The target was MCA0184, a protein of the UPF0102 family from a bacterium of the phylum Pseudomonadota.

Target sequence: MAVSGSHRPLTGPQAESWTAEYLTARGLRLIERNYRCRLGEIDLVMAEGATLVFVEVRYRSGKRYGGALASVDRHKCRRLLATAQHYMVEHRVTGAVRLDVVAVSPGAAGPQAEWIRNAIEAQ

The binder was a nanobody (VHH) of 116 residues, with this starting sequence: QLQLVESGGGLVQAGGSMRLSCAASGTSSIFLMGWHRQAPGKQRELVAQIGSGATFYDDSVKGRFTISRDNTKNTVYLQMNSLKVEDTAVYYCAATLITNLGREYWGQGTQVTVSS

Predicted structure:
């Protein structure tokens, strides 16, 4: 729950940890961090009710046009989909699925997030 | 939108074989497909599931059932061998689309009855 250092950038793992807390505070439940298989990796596996939510965490230190959505190219989307599919088969999970992106950036009061729900479907 | 059309069910003697088919009609990219079954008085259960390369089978059917996918026909098959009376159920095909991951589509079901 605690947000660390408004003047110091987060590392990748720190951004992932911060994002997990951010989303948990907003009703999601953490299932697993850093799922990996031969096809790729997923930063966070979470649930929102009955929906399985796969989260890609992006940490950006500067201001950029396009935000979180602009930073997910087609190759990354394909790898995320393949990895999510592999997770679901391996863990016997079915049902509704969502692939989200969270862009984490520094702010005056600590890290800030841009949370794009269904980021892959928006493409 | 997506229509899932199941076929292949019916009556078969114990020890026999049966192949179920599930064709996805429409212009859709399938993310995940699987077979579920619901026996009388029981809850629906996942039987088998297939992604792009990995498969899952419930322990009760492992070694007897085989799920496979023909992407050129957008069709998933369930080959059921060494059938038991306990396999009697309505079998449902389910799929999730890449373009709508938040919705799971279901077929209407096909009855499989295994007689002793």
């Amino acid at each position: 729950m605690a947000v660390s250092g408004s003047h110091r950038p987060l590392t990748g793992p720190q951004a992932e940890s911060w994002t997990a807390e951010y989303l948990t505070a907003r009703g999601l439940r953490l299932i697993e961090r850093n799922y990996r298989c031969r096809l790729g990796e997923i930063d966070l596996v979470m649930a929102e009710g009955a929906t399985l939510v796969f989260v890609e965490v992006r940490y950006r230190s500067g201001k950029r046009y396009g935000g979180a959505l602009a930073s997910v190219d087609r190759h990354k989307c394909r790898r995320l989909l393949a990895t999510a599919q592999h997770y679901m088969v391996e863990h016997r999970v079915t049902g509704a699925v969502r692939l989200d992106v969270v862009a984490v950036s520094p702010g005056a009061a600590g890290p800030q997030a841009e949370w794009i729900r269904n980021a892959i479907e928006a493409q | 939108q997506l229509q899932l059309v199941e076929s292949g069910g019916g009556l078969v003697q114990a020890g026999g074989s049966m192949r179920l088919s599930c064709a996805a009609s429409g212009t859709s990219s399938i993310f995940l497909m699987g077979w579920h079954r619901q026996a009388p008085g029981k809850q629906r259960e996942l039987v088998a599931q297939i992604g792009s390369g990995a498969t899952f089978y419930d322990d009760s059917v492992k070694g007897r059932f085989t799920i496979s996918r023909d992407n050129t026909k957008n069709t998933v098959y369930l080959q059921m061998n060494s059938l038991k009376v306990e396999d009697t159920a309505v079998y449902y095909c389910a799929a999730t689309l890449i373009t709508n991951l938040g919705r799971e589509y279901w077929g209407q079901g096909t009855q499989v009855t295994v007689s002793s």

The site on the target ran from a helix bearing L81, A84, Q85, M88, V89 and E90, through a loop from R92 to A96, into a strand bearing V97 and L99. Numbering is sequential along each chain and follows no antibody scheme. All structures and binding outcomes here were computed by a predictive model, and none came from an experiment.

In the starting model, the nanobody's CDR1 laid F31 and L32 against the target helix. In CDR2, Q49 hydrogen bonded to the backbone of target V93 and S52 to target Q85, while A54 touched target V89 and F56 rested on target R92. Framework residue L46 leaned on the target loop. In CDR3, L101 paired its backbone with that of target V97, E104 bonded to the backbone of target G95, and the backbones of N100 and L101 reached target E121. Each design was made by mutating the template, meaning the best nanobody so far, and was judged against it.

The first design combined L to A at position 32 with I to Y at position 98, and it underperformed the template in silico by a wide margin. L32 had rested on target M88, whereas I98 in CDR3 had only grazed target L81 and E121. The mutant could not be placed reliably on the target. Alanine may have left a hydrophobic gap, but the effects of the two mutations could not be separated.

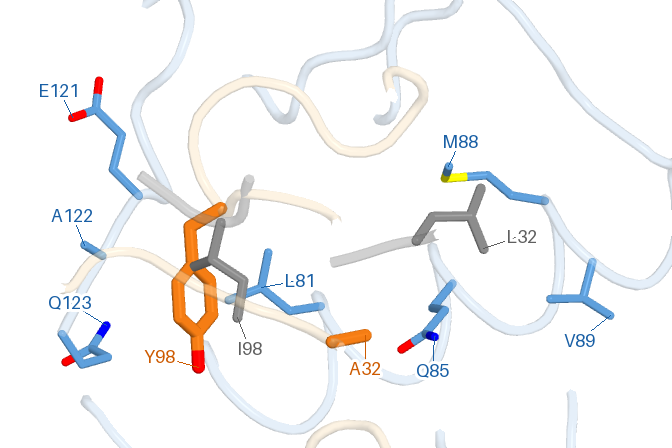
I to Y at position 98 and L to A at position 32 are shown near target L81, M88 and E121, with old side chains gray, new ones orange and target residues blue. These views use one predicted model apiece and draw its polar contacts as dashes; only those that persist from model to model count as bonds in the text.

Q to I at position 49 outperformed the template in silico. Glutamine's hydrogen bond to the backbone of target V93 gave way to isoleucine packing against target R92 and T94. Binder L32 and E104 also gained contact with target T94, while binder L46 lost it. Arginine and threonine offer nonpolar carbon surface as well as polar groups, which may explain why a compact hydrophobic residue suited this loop. This design became the template.

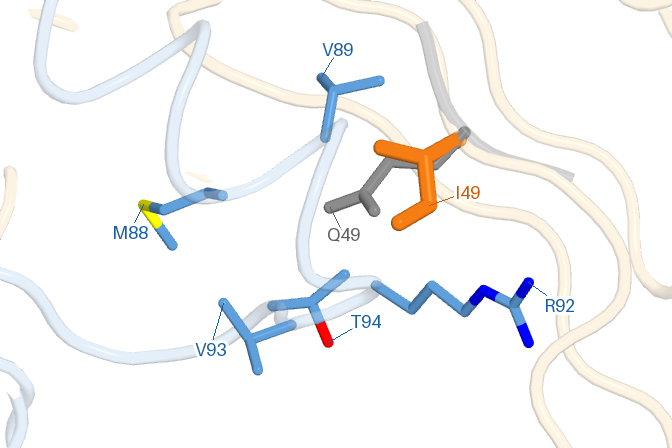
Q to I at position 49 is shown beside target R92, V93 and T94.

Pairing I to K at position 49 with E to P at position 104 gave a design that greatly underperformed in silico. In the template, I49 lay against the target loop, and E104 hydrogen bonded to target T94 and the backbone of G95. No dependable pose emerged for the mutant. Lysine brought charge to a packing position, and proline removed a hydrogen-bonding side chain while constraining the backbone, so either could have contributed.

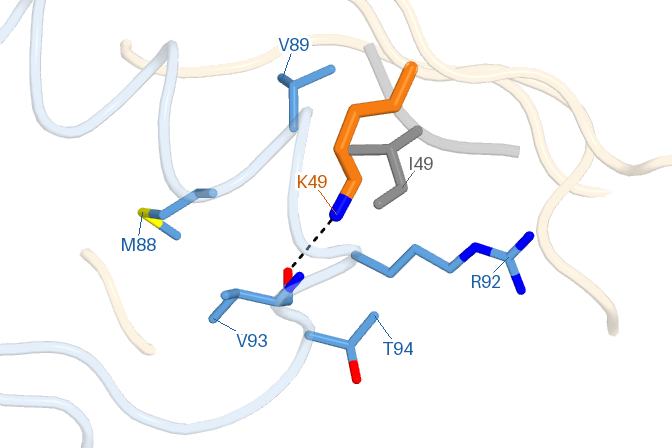
I to K at position 49 is shown with target M88, V89, R92 and T94.

E to L at position 104, made alone, also fell far short of the template in silico. Leucine is close to glutamate in size, but its side chain cannot accept hydrogen bonds from target T94 or the G95 backbone. With no reliable structure to inspect, the likely inference was that this edge of the loop needed a polar partner.

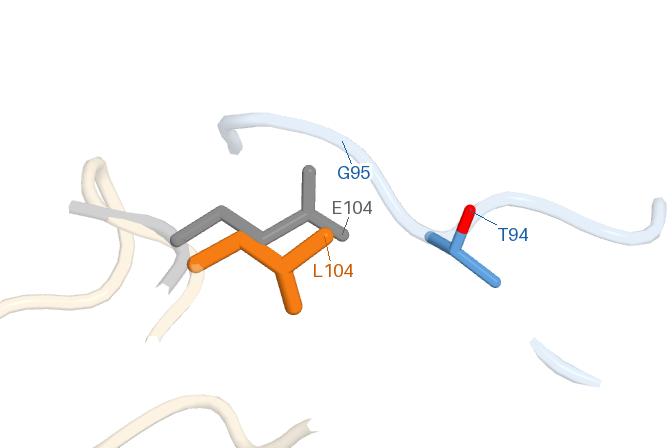
E to L at position 104 is shown next to target T94 and G95.

A design carrying F to T at position 31 and L to F at position 101 underperformed heavily in silico. F31 had covered target L81, A84, Q85 and M88, but threonine only brushed Q85. L101 had both packed and paired backbones with target V97, whereas phenylalanine found no consistent contact. The nanobody shifted, picking up target A82 and H86 on the helix while binder L32, I49 and E104 let go of target T94. The shift could not be assigned to either mutation alone.

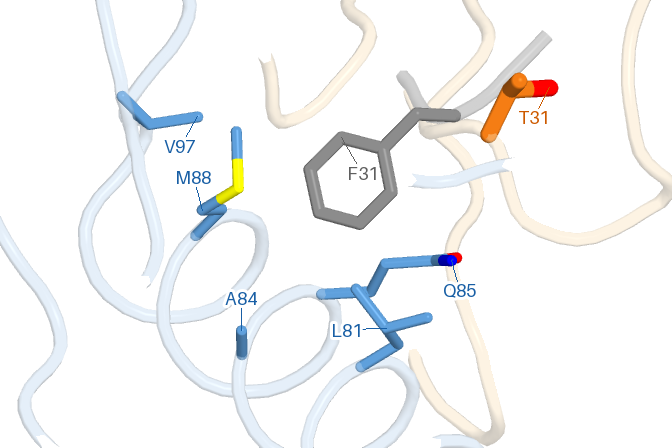
F to T at position 31 is shown against target L81, A84, Q85 and M88.

With F to S at position 31 as its only mutation, the next design strongly underperformed in silico. A small hydroxyl-bearing side chain replaced the ring that had spread across the target helix, and the model found no convincing arrangement of the complex. This suggested that the ring's broad nonpolar surface mattered in its own right.

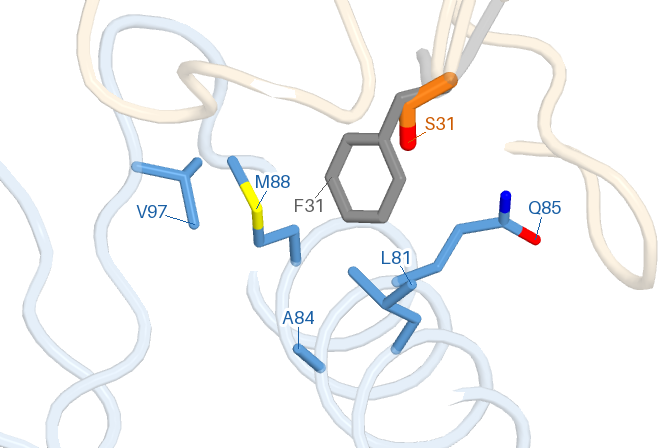
F to S at position 31 is laid onto the template's pose, near target L81, A84, Q85 and M88.

L to D at position 101 underperformed the template by a large margin in silico, and its pose was too uncertain to read. Aspartate could in principle have kept the backbone hydrogen bond to target V97, but it could not reproduce leucine's hydrophobic contact with that residue. Taking a carboxylate out of water to lie beside a valine was probably costly.

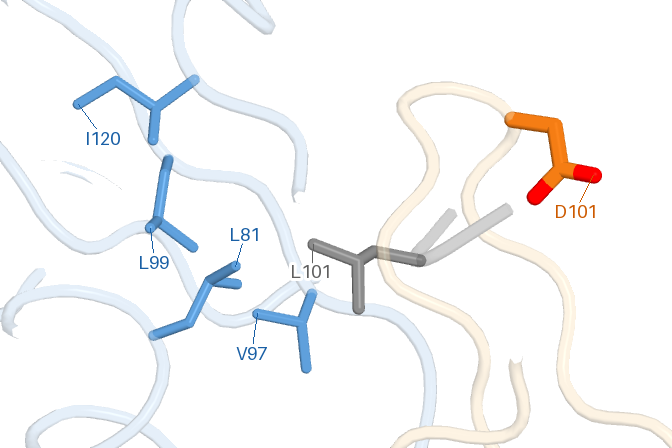
L to D at position 101 is laid onto the template's pose, among target L81, V97, L99 and I120.

Together, I to Y at position 98 and T to S at position 99 outperformed the template in silico. I98 had touched target A122, whereas tyrosine settled against L81 on the target helix. T99 had scarcely reached target E121, and serine made no lasting contact. The contacts pointed toward the tyrosine, although the pair did not isolate its effect. Its acceptance here also cast suspicion on the alanine at position 32 in the first design. Both mutations were carried forward.

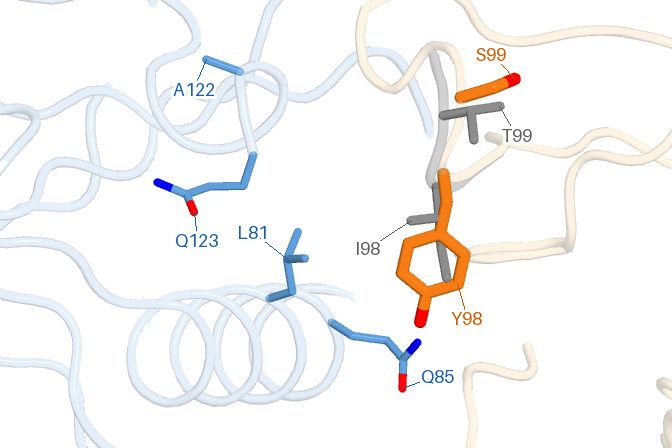
I to Y at position 98 and T to S at position 99 are shown with target L81, Q85 and A122.

The design with F to N at position 56 outperformed this updated template in silico. Phenylalanine had simply rested on target R92. Asparagine kept that contact, touched target V89 and hydrogen bonded to the backbones of target V89 and E90. Carbonyls at the end of a helix often lack partners, so an amide donor plausibly fitted better than a ring. Binder L46 regained target T94, while binder A54 lost target V89. The mutation joined the template.

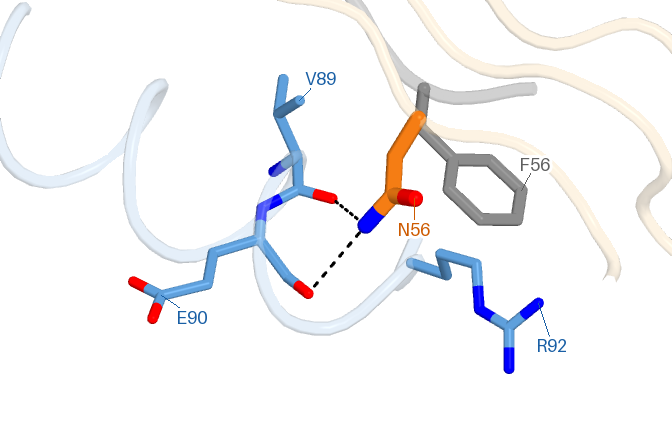
F to N at position 56 is shown beside target V89, E90 and R92.

Changing G to L at position 51 made the design severely underperform in silico. The glycine, in CDR2, had made only glancing contact with target Q85 and V89, and the mutant had no trustworthy pose. There may have been no room for a side chain, or the loop may have needed a backbone shape that glycine adopts most easily.

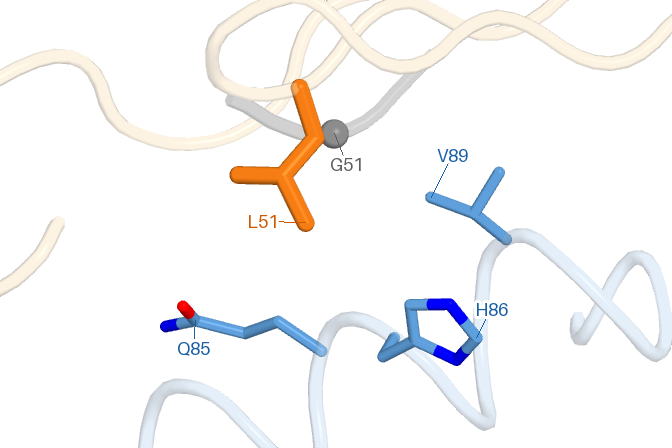
G to L at position 51 is shown near target Q85, H86 and V89.

F to L at position 31, combined with S to R at position 52, underperformed in silico. Leucine stayed against target Q85 but lost the ring's reach to target L81 and A84. Arginine gave up serine's hydrogen bonds to target Q85, and binder Y98, which bonded to that glutamine in the current template, also let go. Target R92 traded a salt bridge with binder D58 for one with D59 and came near the like-charged binder K62. A looser hold on the helix was a plausible cause, with each mutation's share unknown.

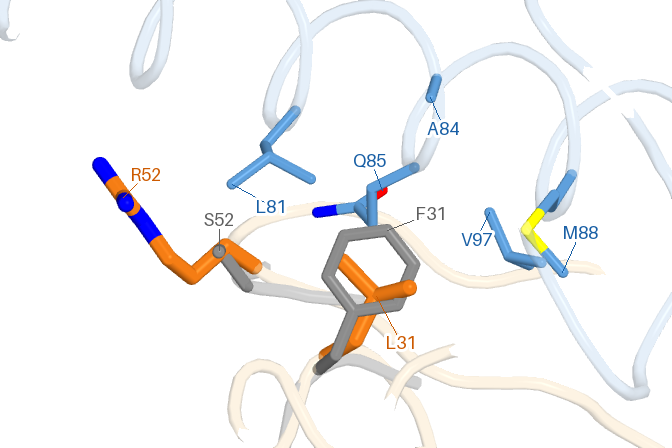
F to L at position 31 and S to R at position 52 are shown with target L81, A84, Q85 and M88.

I to W at position 49 underperformed sharply in silico. Isoleucine now nestled among target V89, R92 and T94, and the tryptophan variant could not be positioned with any certainty. Both side chains are hydrophobic, so the much larger indole probably exceeded the available space.

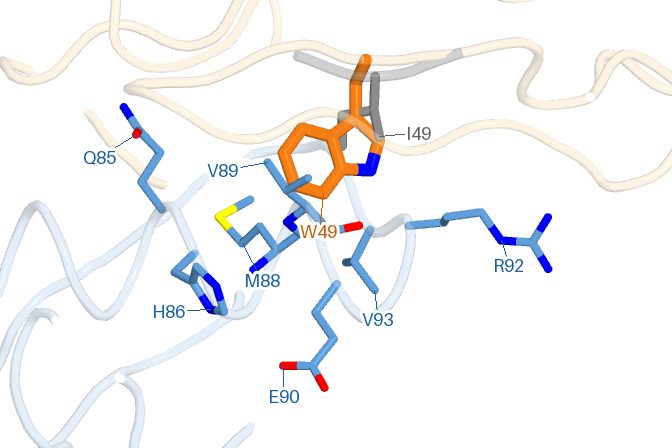
I to W at position 49 is laid onto the template's pose, near target M88, V89, R92 and V93.

I to V at position 49 performed about level with the template in silico. Valine, one carbon smaller, kept target V89 but no longer reached target R92 or T94. Target R92 also lost its salt bridge to binder D58 and lay near binder K62. The contacts did not explain why these losses cost so little, though a small branched hydrophobe seemed sufficient. The template kept isoleucine.

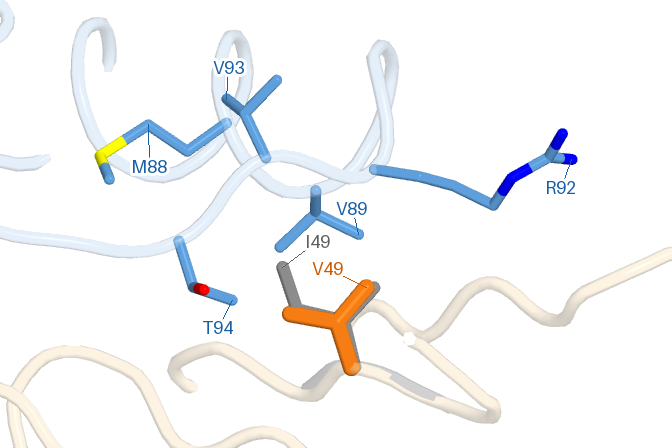
I to V at position 49 is shown with target V89, R92 and T94.

Made on its own, I to K at position 49 underperformed in silico. Lysine touched target V89 and hydrogen bonded to the backbone of target V93, as the original glutamine had. Binder L32 and E104 lost target T94, and binder T96 lost a bond to the backbone of target G95. New contacts from binder L32 to target Q85 and binder G102 to target V97 apparently did not compensate. Long polar residues here seemed to support the neighboring loop contacts less well than compact hydrophobic ones.

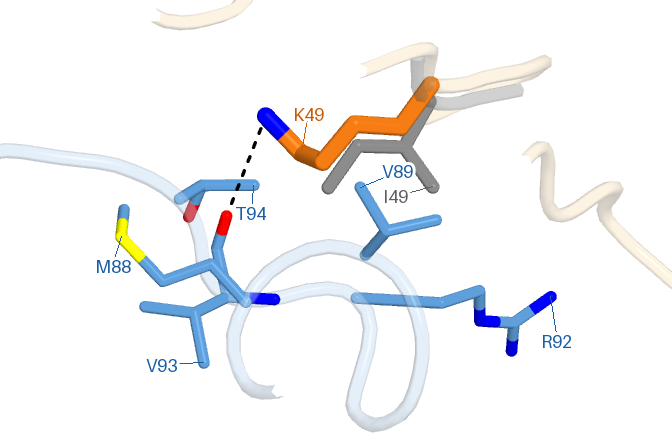
I to K at position 49 is shown beside target V89, V93 and T94.

S to G at position 99 roughly matched the template in silico and was not kept. Serine had no stable partner, whereas the backbones of the glycine and binder N100 both bonded to target E121. Binder T96 meanwhile lost its bond to target G95, so gains and losses may have canceled.

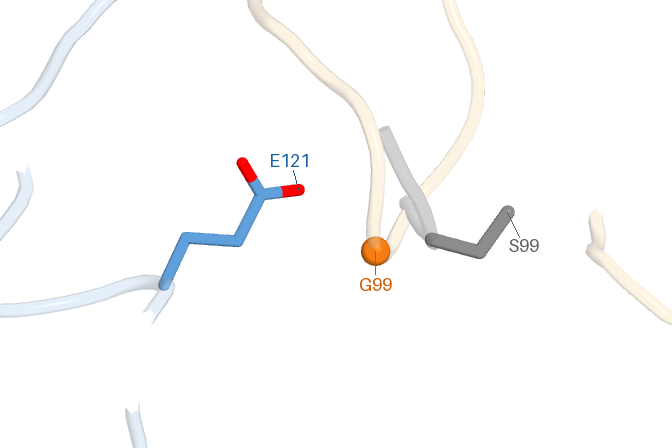
S to G at position 99 is shown near target E121.

For F to W at position 31, the in silico result was essentially a tie. Tryptophan kept the contacts with target A84 and Q85, extended to target M88 and V97, and hydrogen bonded to the backbone of target L81. Binder H36 gained a bond to target T94, but binder L46, D58 and Y98 lost their links to target T94, R92 and Q85, respectively. The helix appeared to accept either large aromatic, and phenylalanine stayed.

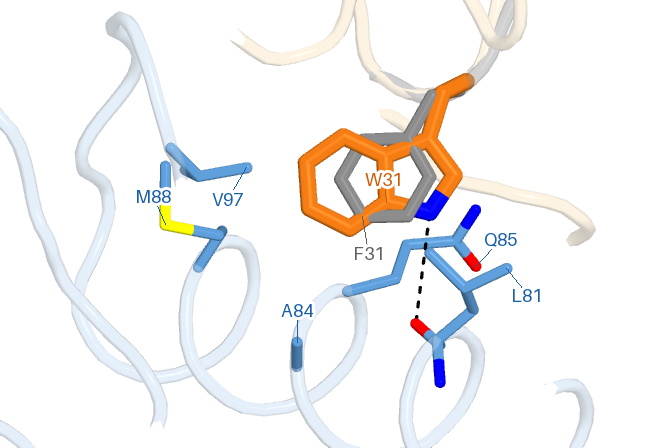
F to W at position 31 is shown against target L81, A84, Q85, M88 and V97.

I to V at position 50 left performance in silico about unchanged and was not adopted. Both residues only skimmed target V89, consistent with a minor role at the interface. Target R92 again lost binder D58 and lay close to binder K62, suggesting that the salt bridge was dispensable.

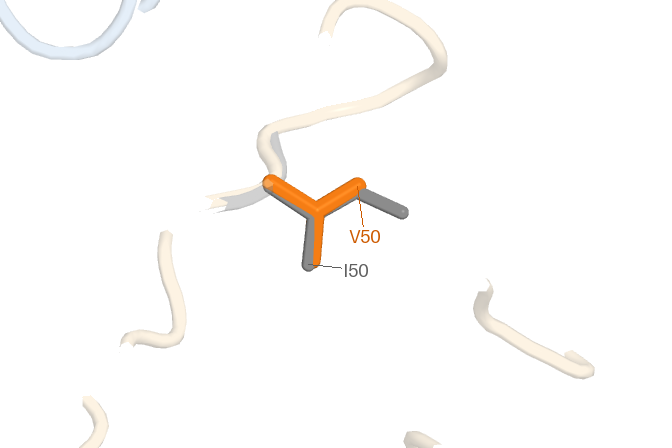
I to V at position 50 is shown, with no target residue near enough to be drawn.

The best design overall carried Q to I at position 49, F to N at position 56, I to Y at position 98 and T to S at position 99. It far outperformed the starting nanobody in silico, and its interface was predicted with confidence.

Final sequence: QLQLVESGGGLVQAGGSMRLSCAASGTSSIFLMGWHRQAPGKQRELVAIIGSGATNYDDSVKGRFTISRDNTKNTVYLQMNSLKVEDTAVYYCAATLYSNLGREYWGQGTQVTVSS

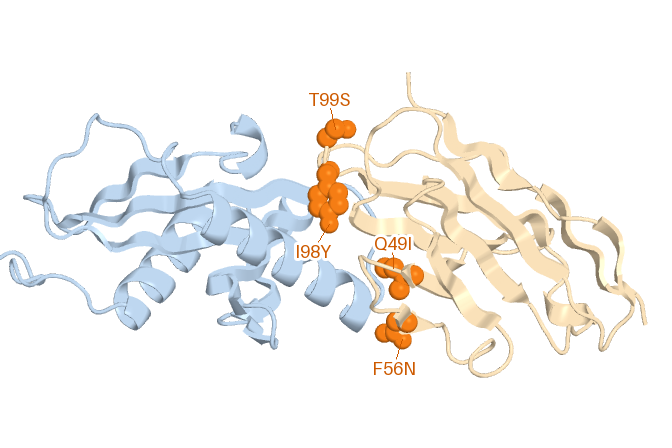
The whole final complex is shown with the target pale blue, the binder pale orange and the side chains that differ from the start as orange spheres.

Against the target helix, the predictions favored a large aromatic at binder position 31, with L32 on target M88 and with S52 and Y98 hydrogen bonding to target Q85. At the end of that helix, they preferred asparagine at position 56, bonding to the target backbone. Along the target loop, they favored isoleucine or valine at position 49 and a glutamate at position 104 to engage target T94 and G95. On the strand, they favored hydrophobic L101 against target V97.

The modest changes tried at binder positions 50 and 99 made little difference to predicted binding. The choices to avoid were a small polar residue at position 31, lysine or tryptophan at 49, a bulky replacement for glycine at 51, aspartate at 101 and a nonpolar residue at 104. Overall, the predictions favored well-sized hydrophobic side chains on the target's nonpolar surfaces, with hydrogen-bonding partners at the helix end and the edge of the loop.